Nanobody variants against a Streptomyces BON domain-containing protein

Target sequence: MPAPNSAPRIVSRADLLKVFLRTDEELATEIRRTVVERLFPLSHEAVKVTVTEGIATLTGQVRDSHLLGMAERLTHSVEGIVQVHCQLETPTSP

Starting nanobody: QVKLQESGGGLVQPGESLTLSCAVSVRLSDILRVGWYRQAPGKQREMVASIFSGGETYYLDSVKGRFTVSRDNTKNTVKLQMNSLKPEDTAIYYCNAIELRGNRLNEYWGQGTQVTVSS

Co-folded model of the target and the binder:
């Protein structure tokens, strides 16, 4: 009987892997909170963020065309994101 | 760490003007955006104006034409000129800063200054 296995275990190997692997929805939530809400405070509710297998897609309309490249770059920098489809648009002049 | 200190709040009559100031503890060239938010009793905090490091400004629709945000990089201050004040502008006004450090946006808040427009 191995002595290391007599200690109580509240986590399994699968549980530890979950700690190191972030879900698509956890990644999407981080992108919304740390990128979208901070860059587009007046229009962030019009921005949709989805993540599928580490691929982030940003859609919607924002007023700040000069920030589109920064939004894409900052999203790509989120750990676990492997590709970004930045499909944000600015509205045409009214 | 970036520290923000608001000043310039007070009690005014409708139609009067106030200028709010936000002193920023670091060079404004190191700050991506400075914004002014307000929160009235029982309401959610809302952004009213912002100015980016490149000079771009944005305003809440209800304050456009009455409020002007500007910055003075030599004094490390951002100002909010509030003209034609109305009772519905009564709120605590907060300075907010977004700092870009590497690939992360850091957010900082001041403690707020009260603006009261008599009804």
């Amino acid at each position: 009987m191995p002595a290391p296995n007599s200690a109580p275990r509240i986590v399994s190997r699968a549980d530890l892997l979950k700690v190191f692997l972030r879900t698509d929805e956890e990644l999407a939530t981080e992108i919304r909170r740390t990128v979208v809400e901070r860059l587009f405070p007046l229009s962030h509710e019009a921005v949709k963020v989805t993540v599928t297998e580490g691929i982030a897609t940003l859609t919607g309309q924002v007023r700040d065309s000069h920030l589109l490249g920064m939004a894409e770059r900052l999203t790509h920098s989120v750990e676990g994101i492997v590709q970004v489809h930045c499909q944000l648009e600015t509205p045409t002049s009214p | 760490q970036v520290k923000l200190q608001e000043s310039g709040g007070g009690l005014v009559q409708p139609g009067e003007s106030l200028t709010l100031s936000c002193a920023v503890s670091v060079r404004l060239s190191d700050i991506l955006r400075v914004g002014w938010y307000r929160q009235a009793p029982g309401k959610q905090r809302e952004m009213v104006a912002s100015i980016f490091s490149g000079g771009e400004t944005y305003y809440l629709d209800s304050v456009k034409g009455r409020f002007t945000v500007s910055r003075d990089n030599t004094k490390n201050t951002v100002k909010l000129q509030m003209n034609s004040l109305k009772p519905e502008d009564t709120a605590i006004y907060y300075c907010n800063a977004i700092e870009l450090r590497g690939n992360r946006l850091n957010e900082y808040w001041g403690q707020g200054t009260q603006v009261t427009v008599s009804s």

The site combines a hydrophobic patch on the target's helices (L39, L67, M70, L74) with loop residues P41 and L42, bordered by polar R38, R63, D64 and S77. The nanobody meets it with all three CDR loops and framework residue M47. All structures and binding effects here are computed from modelled interfaces, not measured. Each trial mutates the reference, meaning the best design so far, and is compared with it.

Trial 1. Here R33E, N103L and E107Q sharply lower predicted binding. In the reference, R33 in CDR1 hydrogen-bonds to the backbone of target R38 and rests on P41, while N103 in CDR3 hydrogen-bonds to target S77. Neither replacement side chain can donate such a bond, which may matter, but the variant has no reliable pose to inspect.

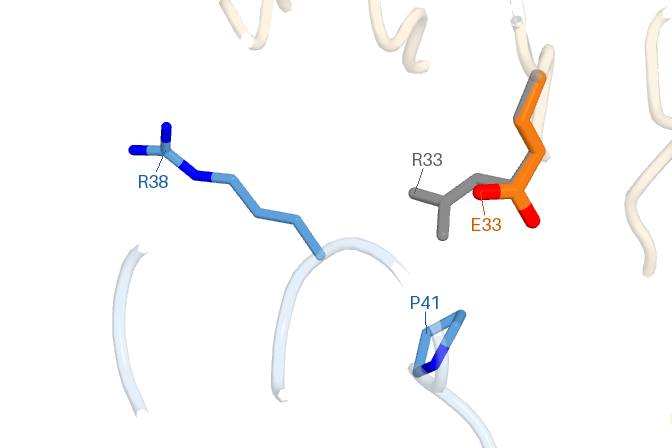
R33E is overlaid on the reference pose, with the old side chain gray, the new one orange, and target R38 and P41 blue. Here and below, any dashes link polar atoms that lie close in one sampled model; the description keeps to bonds found in a majority of the models.

Trial 2. F52L, G102E and N106D are evaluated together, and the predicted effect on binding is favorable. In CDR2, F52 lay against target L67, whereas L52 only grazes H66. In CDR3, E102 brushes target R73 and D106 makes no lasting contact. Binder Y58 gains packing on target L42 as binder E56 loses it on H66. Added negative charge may suit this arginine-bordered site, though the contacts offer no clear explanation. All three mutations are carried forward.

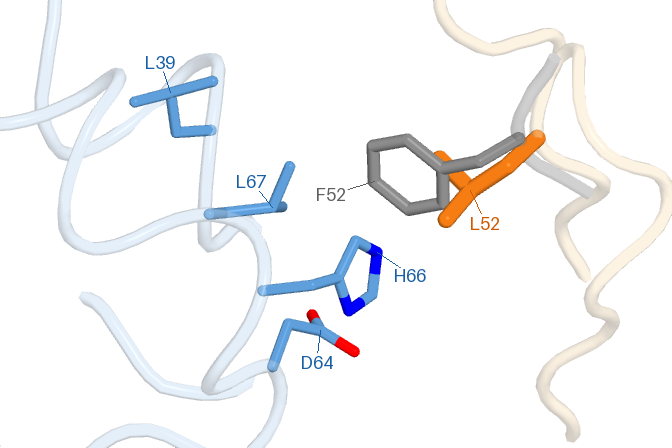
F52L is shown with target L39, D64, H66 and L67.

Trial 3. If L100V, N103G and L105F are applied to CDR3, binding is expected to go down steeply. F105 still touches target R38 and L74, but lacks leucine's contact with L39 and its backbone hydrogen bond to R38, suggesting that the ring fits poorly. G103 gives up target S77, while V100 stays on target M70.

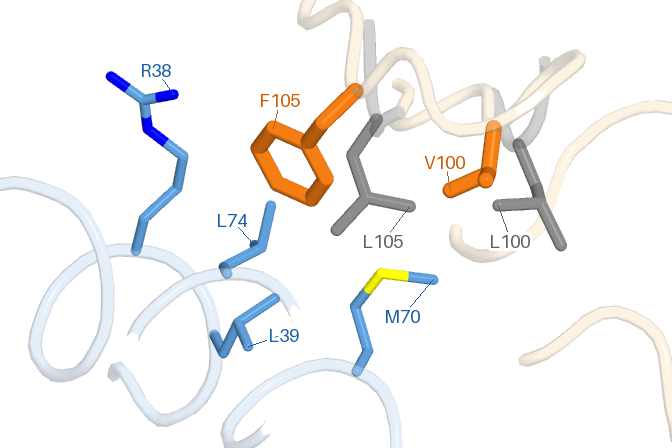
L105F and L100V appear with target R38, L39, M70 and L74, with the old binder laid onto the new pose.

Trial 4. For predicted binding, the combination of Y58F, I98R and R104G is strongly detrimental. In the reference, Y58 in CDR2 lies against target L42 and R63, I98 in CDR3 against target R38, and R104 skims target L74. An arginine at 98 could repel target R38, but without a dependable pose the cause stays open.

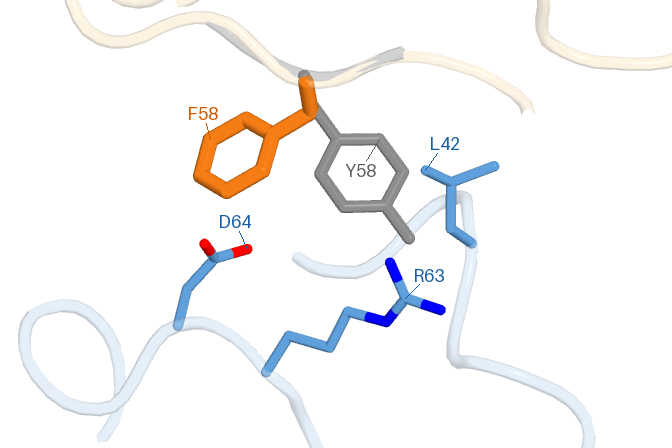
Y58F is overlaid on the reference pose near target L42, R63 and D64.

Trial 5. Per the model, R33L, E56S and Y58D probably boost affinity. D58 keeps the contacts with target L42 and R63 and adds a salt bridge to R63. S56 loses a hydrogen bond to target H66, but replaces a like-charge approach to target D64 with a hydrogen bond. L33 stays on target P41 without arginine's bonds to the target backbone, and binder L52 settles against target D64 and L67. Better charge matching in CDR2 plausibly outweighs the losses, and this variant becomes the reference.

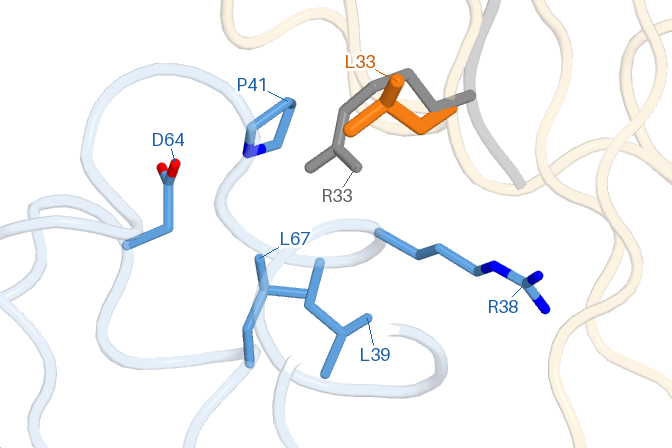
R33L is shown with target R38, L39, P41, D64 and L67.

Trial 6. Here S56E, I98V and L100V greatly reduce predicted binding. E56 puts a negative charge back beside target D64. The valines also have less reach: V98 hardly meets target R38, and V100 keeps target M70 but loses L74. Repulsion and thinner packing may both contribute.

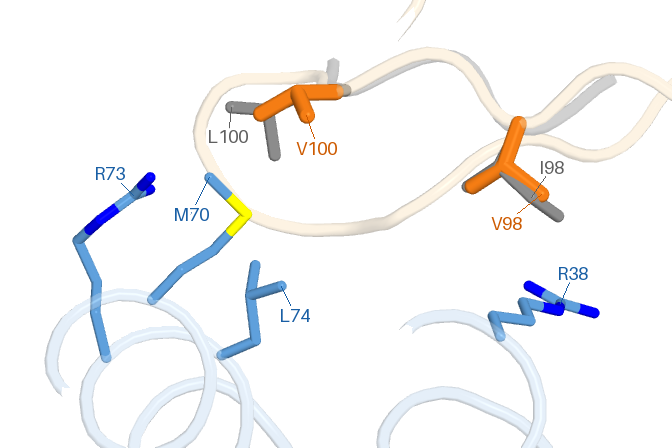
L100V and I98V are shown with target R38, M70, R73 and L74.

Trial 7. L32I, N103R and E107D are assessed, and the prediction is very unfavorable. I32 in CDR1 retains target M70. D107 keeps the salt bridge to target R38 but no longer packs against it, and R103 only skims target L74 and S77, where asparagine sat against S77. A looser CDR3 fit is one possible reason.

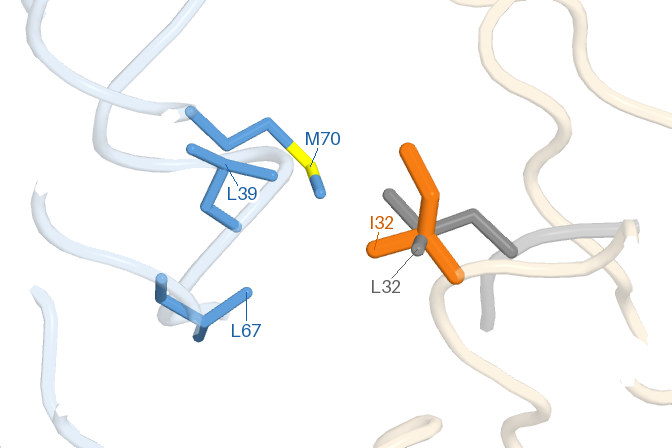
L32I is shown with target L39, L67 and M70.

Trial 8. If T57L, I98V and E102R are applied, predicted binding goes down. Binder position 57 loses its backbone hydrogen bond to target R63. V98 still meets target R38, and the backbone at 102 still bonds to target R73. The lost CDR2 bond may be responsible, as may the positive charge introduced near R73.

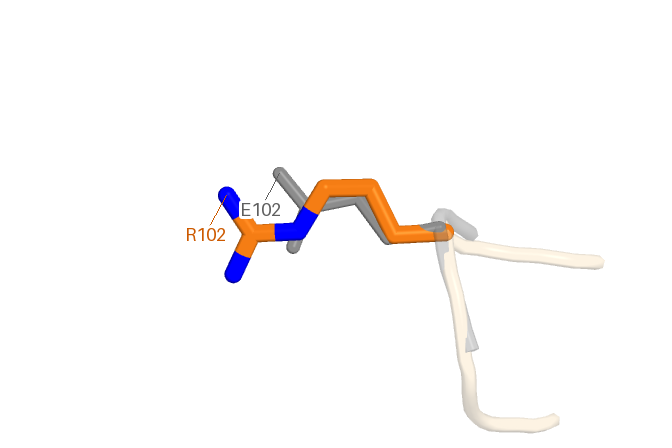
E102R is shown with no target residue close enough to draw.

Trial 9. For binding to the target, L33R with E107Q is predicted to be beneficial. R33 again hydrogen-bonds to the backbone of target R38 while resting on P41. Q107 gives up the salt bridge to target R38 but stays packed against it. The regained bond plausibly more than repays that loss. Both mutations enter the reference.

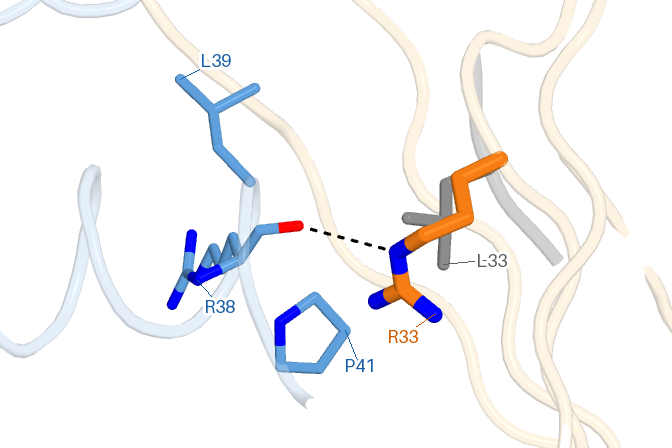
L33R is shown with target R38, L39 and P41.

Trial 10. Per the model, D58W, I98Q and L105S probably lower affinity by a wide margin. No trustworthy pose emerges. Tryptophan cannot form the salt bridge that D58 makes with target R63, and polar side chains at 98 and 105 would likely cover target R38, L39 and L74 less well.

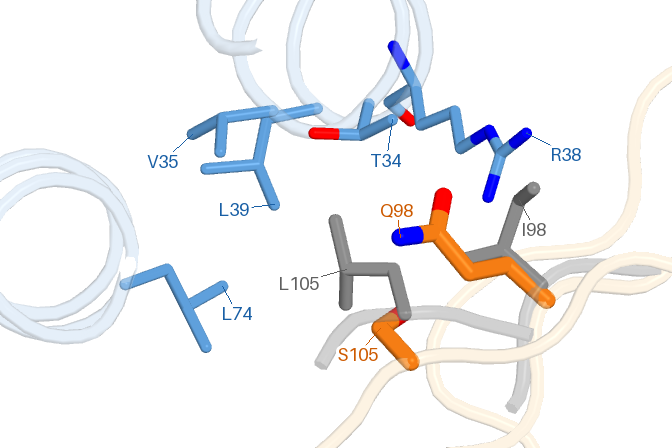
L105S and I98Q are overlaid on the reference pose near target T34, V35, R38, L39 and L74.

Trial 11. Here R33Y, Y59H and I98R weaken predicted binding severely. Binder Y59 had only a glancing contact with target L42, so suspicion falls on losing the R33 hydrogen bond and placing a positive charge against target R38. The variant's pose is too uncertain to confirm either idea.

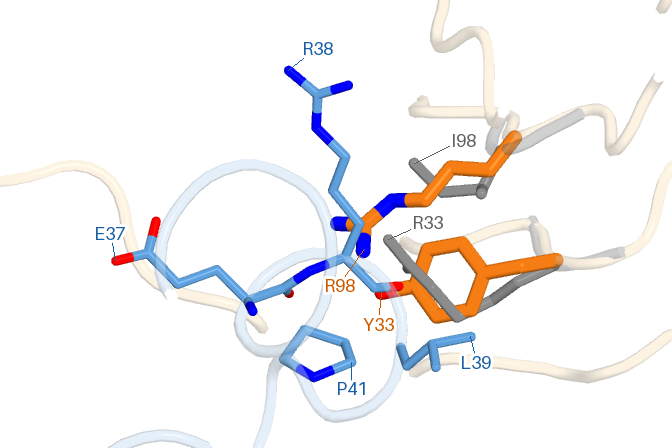
R33Y and I98R are overlaid on the reference pose near target E37, R38, L39 and P41.

Trial 12. R33G, D58Y and Q107K are evaluated, and the computed effect is highly unfavorable. The mutations remove the side chains that bond to the backbone of target R38 and pair with target R63, and they bring a lysine toward R38. Any of these could hurt, and the model finds no convincing pose.

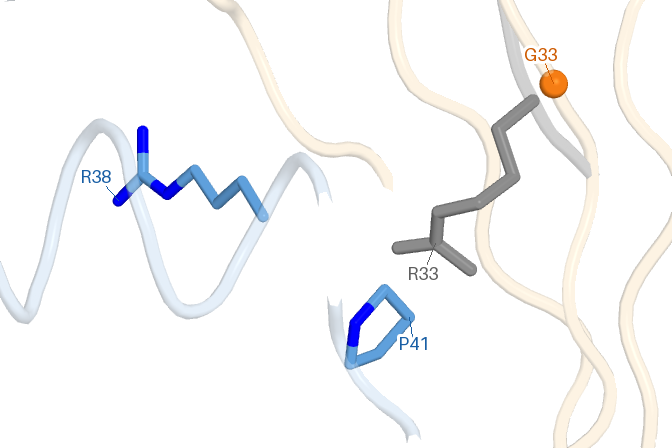
R33G is overlaid on the reference pose near target R38 and P41.

Trial 13. If L32F, V34T and E102R are applied, binding is expected to stay about flat. F32 extends from target M70 to L39 and L67, T34 stays out of contact, and the R102 backbone bonds to target R73. Binder D61 gains a salt bridge to target R63, but binder L52 and L100 lose target L67 and L74, respectively. Gains and losses appear to cancel, and the reference is unchanged.

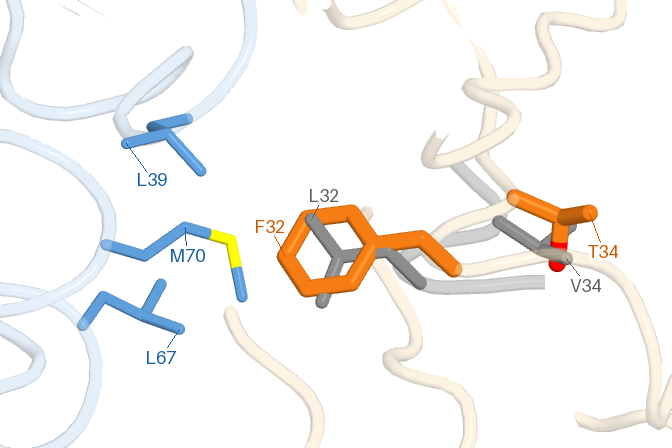
L32F and V34T are shown with target L39, L67 and M70.

Trial 14. For predicted binding, the set L52I, D58V and L105I is highly detrimental. I105 preserves leucine's contacts, and I52 touches target H66 as well as L67. V58 loses the salt bridge to target R63, although binder Y59 and D61 form new bonds to that arginine. Losing the aspartate or adding stiffer, beta-branched side chains may be costly, but the contacts do not explain so large a drop.

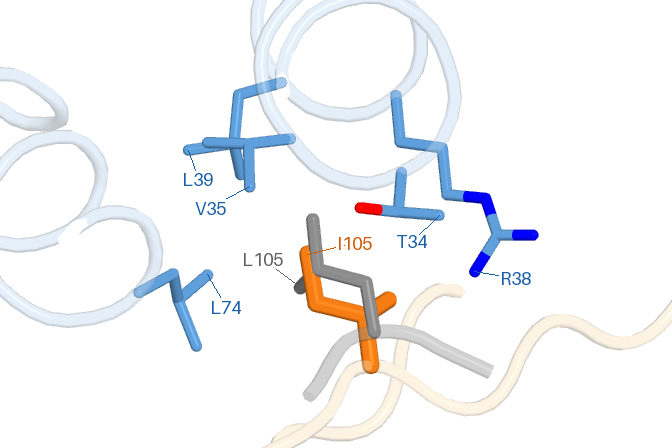
L105I is shown with target T34, V35, R38, L39 and L74.

Trial 15. Per the model, S56G, I98V and N103L probably lower affinity. G56 loses a faint contact with target D64, and V98 nearly lets go of target R38. L103 remains against target S77 and hydrogen-bonds to it through the backbone. Reduced packing at 98 may contribute, though it is not tested alone.

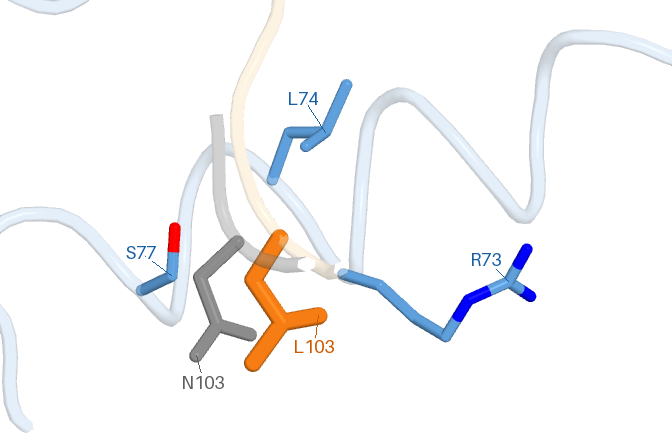
N103L is shown with target R73, L74 and S77.

Trial 16. Here L32W, R33W and Y59W cut predicted binding drastically. In the reference, these positions lie by target M70, P41 and L42, respectively. Three bulky rings may crowd the interface while displacing the R33 hydrogen bond, but there is no reliable pose to show it.

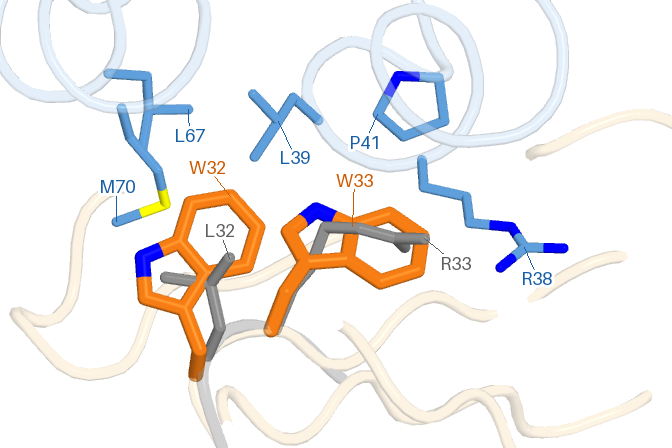
R33W and L32W are overlaid on the reference pose near target R38, L39, P41, L67 and M70.

Trial 17. D58M, L105D and Q107E are assessed, and the prediction is strongly unfavorable. M58 has no charge to pair with target R63, and D105 would put a carboxylate where leucine covers target L39 and L74. Burying a charge is usually costly, although the uncertain pose leaves this an inference.

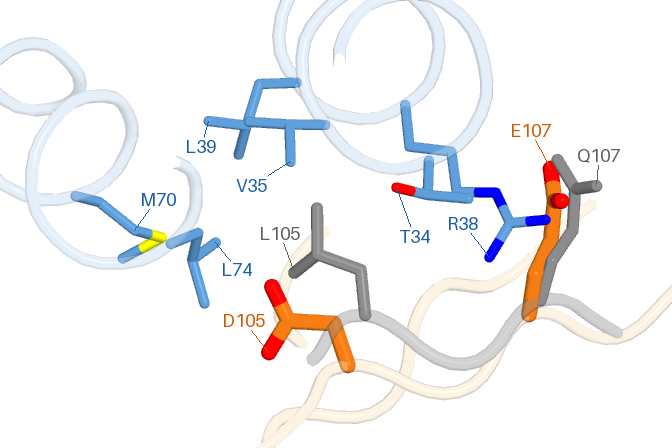
L105D and Q107E are overlaid on the reference pose near target residues including R38, L39, M70 and L74.

The best design overall is the variant from trial 9: QVKLQESGGGLVQPGESLTLSCAVSVRLSDILRVGWYRQAPGKQREMVASILSGGSTDYLDSVKGRFTVSRDNTKNTVKLQMNSLKPEDTAIYYCNAIELRENRLDQYWGQGTQVTVSS

It differs from the start by F52L, E56S, Y58D, G102E, N106D and E107Q. Its interface is modelled with confidence, and it is predicted to bind far better than the starting nanobody.

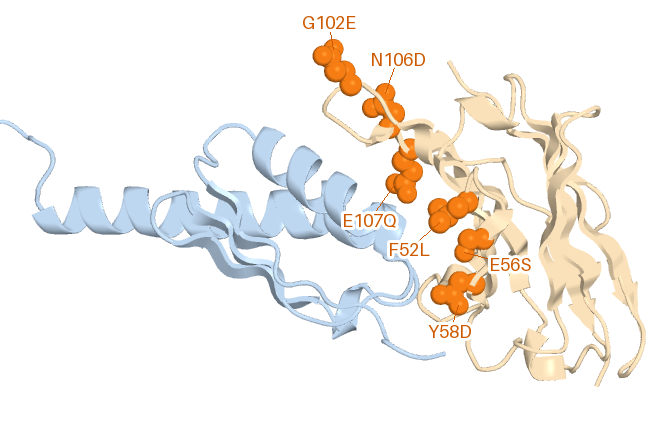
The final complex shows the target in pale blue and the binder in pale orange, with side chains that differ from the start as orange spheres.

The predictions favor a binder that covers the target's hydrophobic patch with leucines: L32 and L100 on target M70, L52 on target L67, and L105 on target L39 and L74. Framework M47 adds packing on target P41 and L42. Target R38 is a hub, with binder I98, L105 and Q107 packed against it and R33 bonded to its backbone. At the rim, the favored residues are an aspartate at 58 to pair with target R63, a small neutral serine at 56 beside target D64, and an asparagine at 103 for target S77.

The predictions disfavor variants with an acid at 56, a positive charge at 98 or 107, the shorter valine at 98 or 100, or a replacement for L105 or D58. Because every trial changes several residues, these preferences rest on combinations and remain tentative for any single position.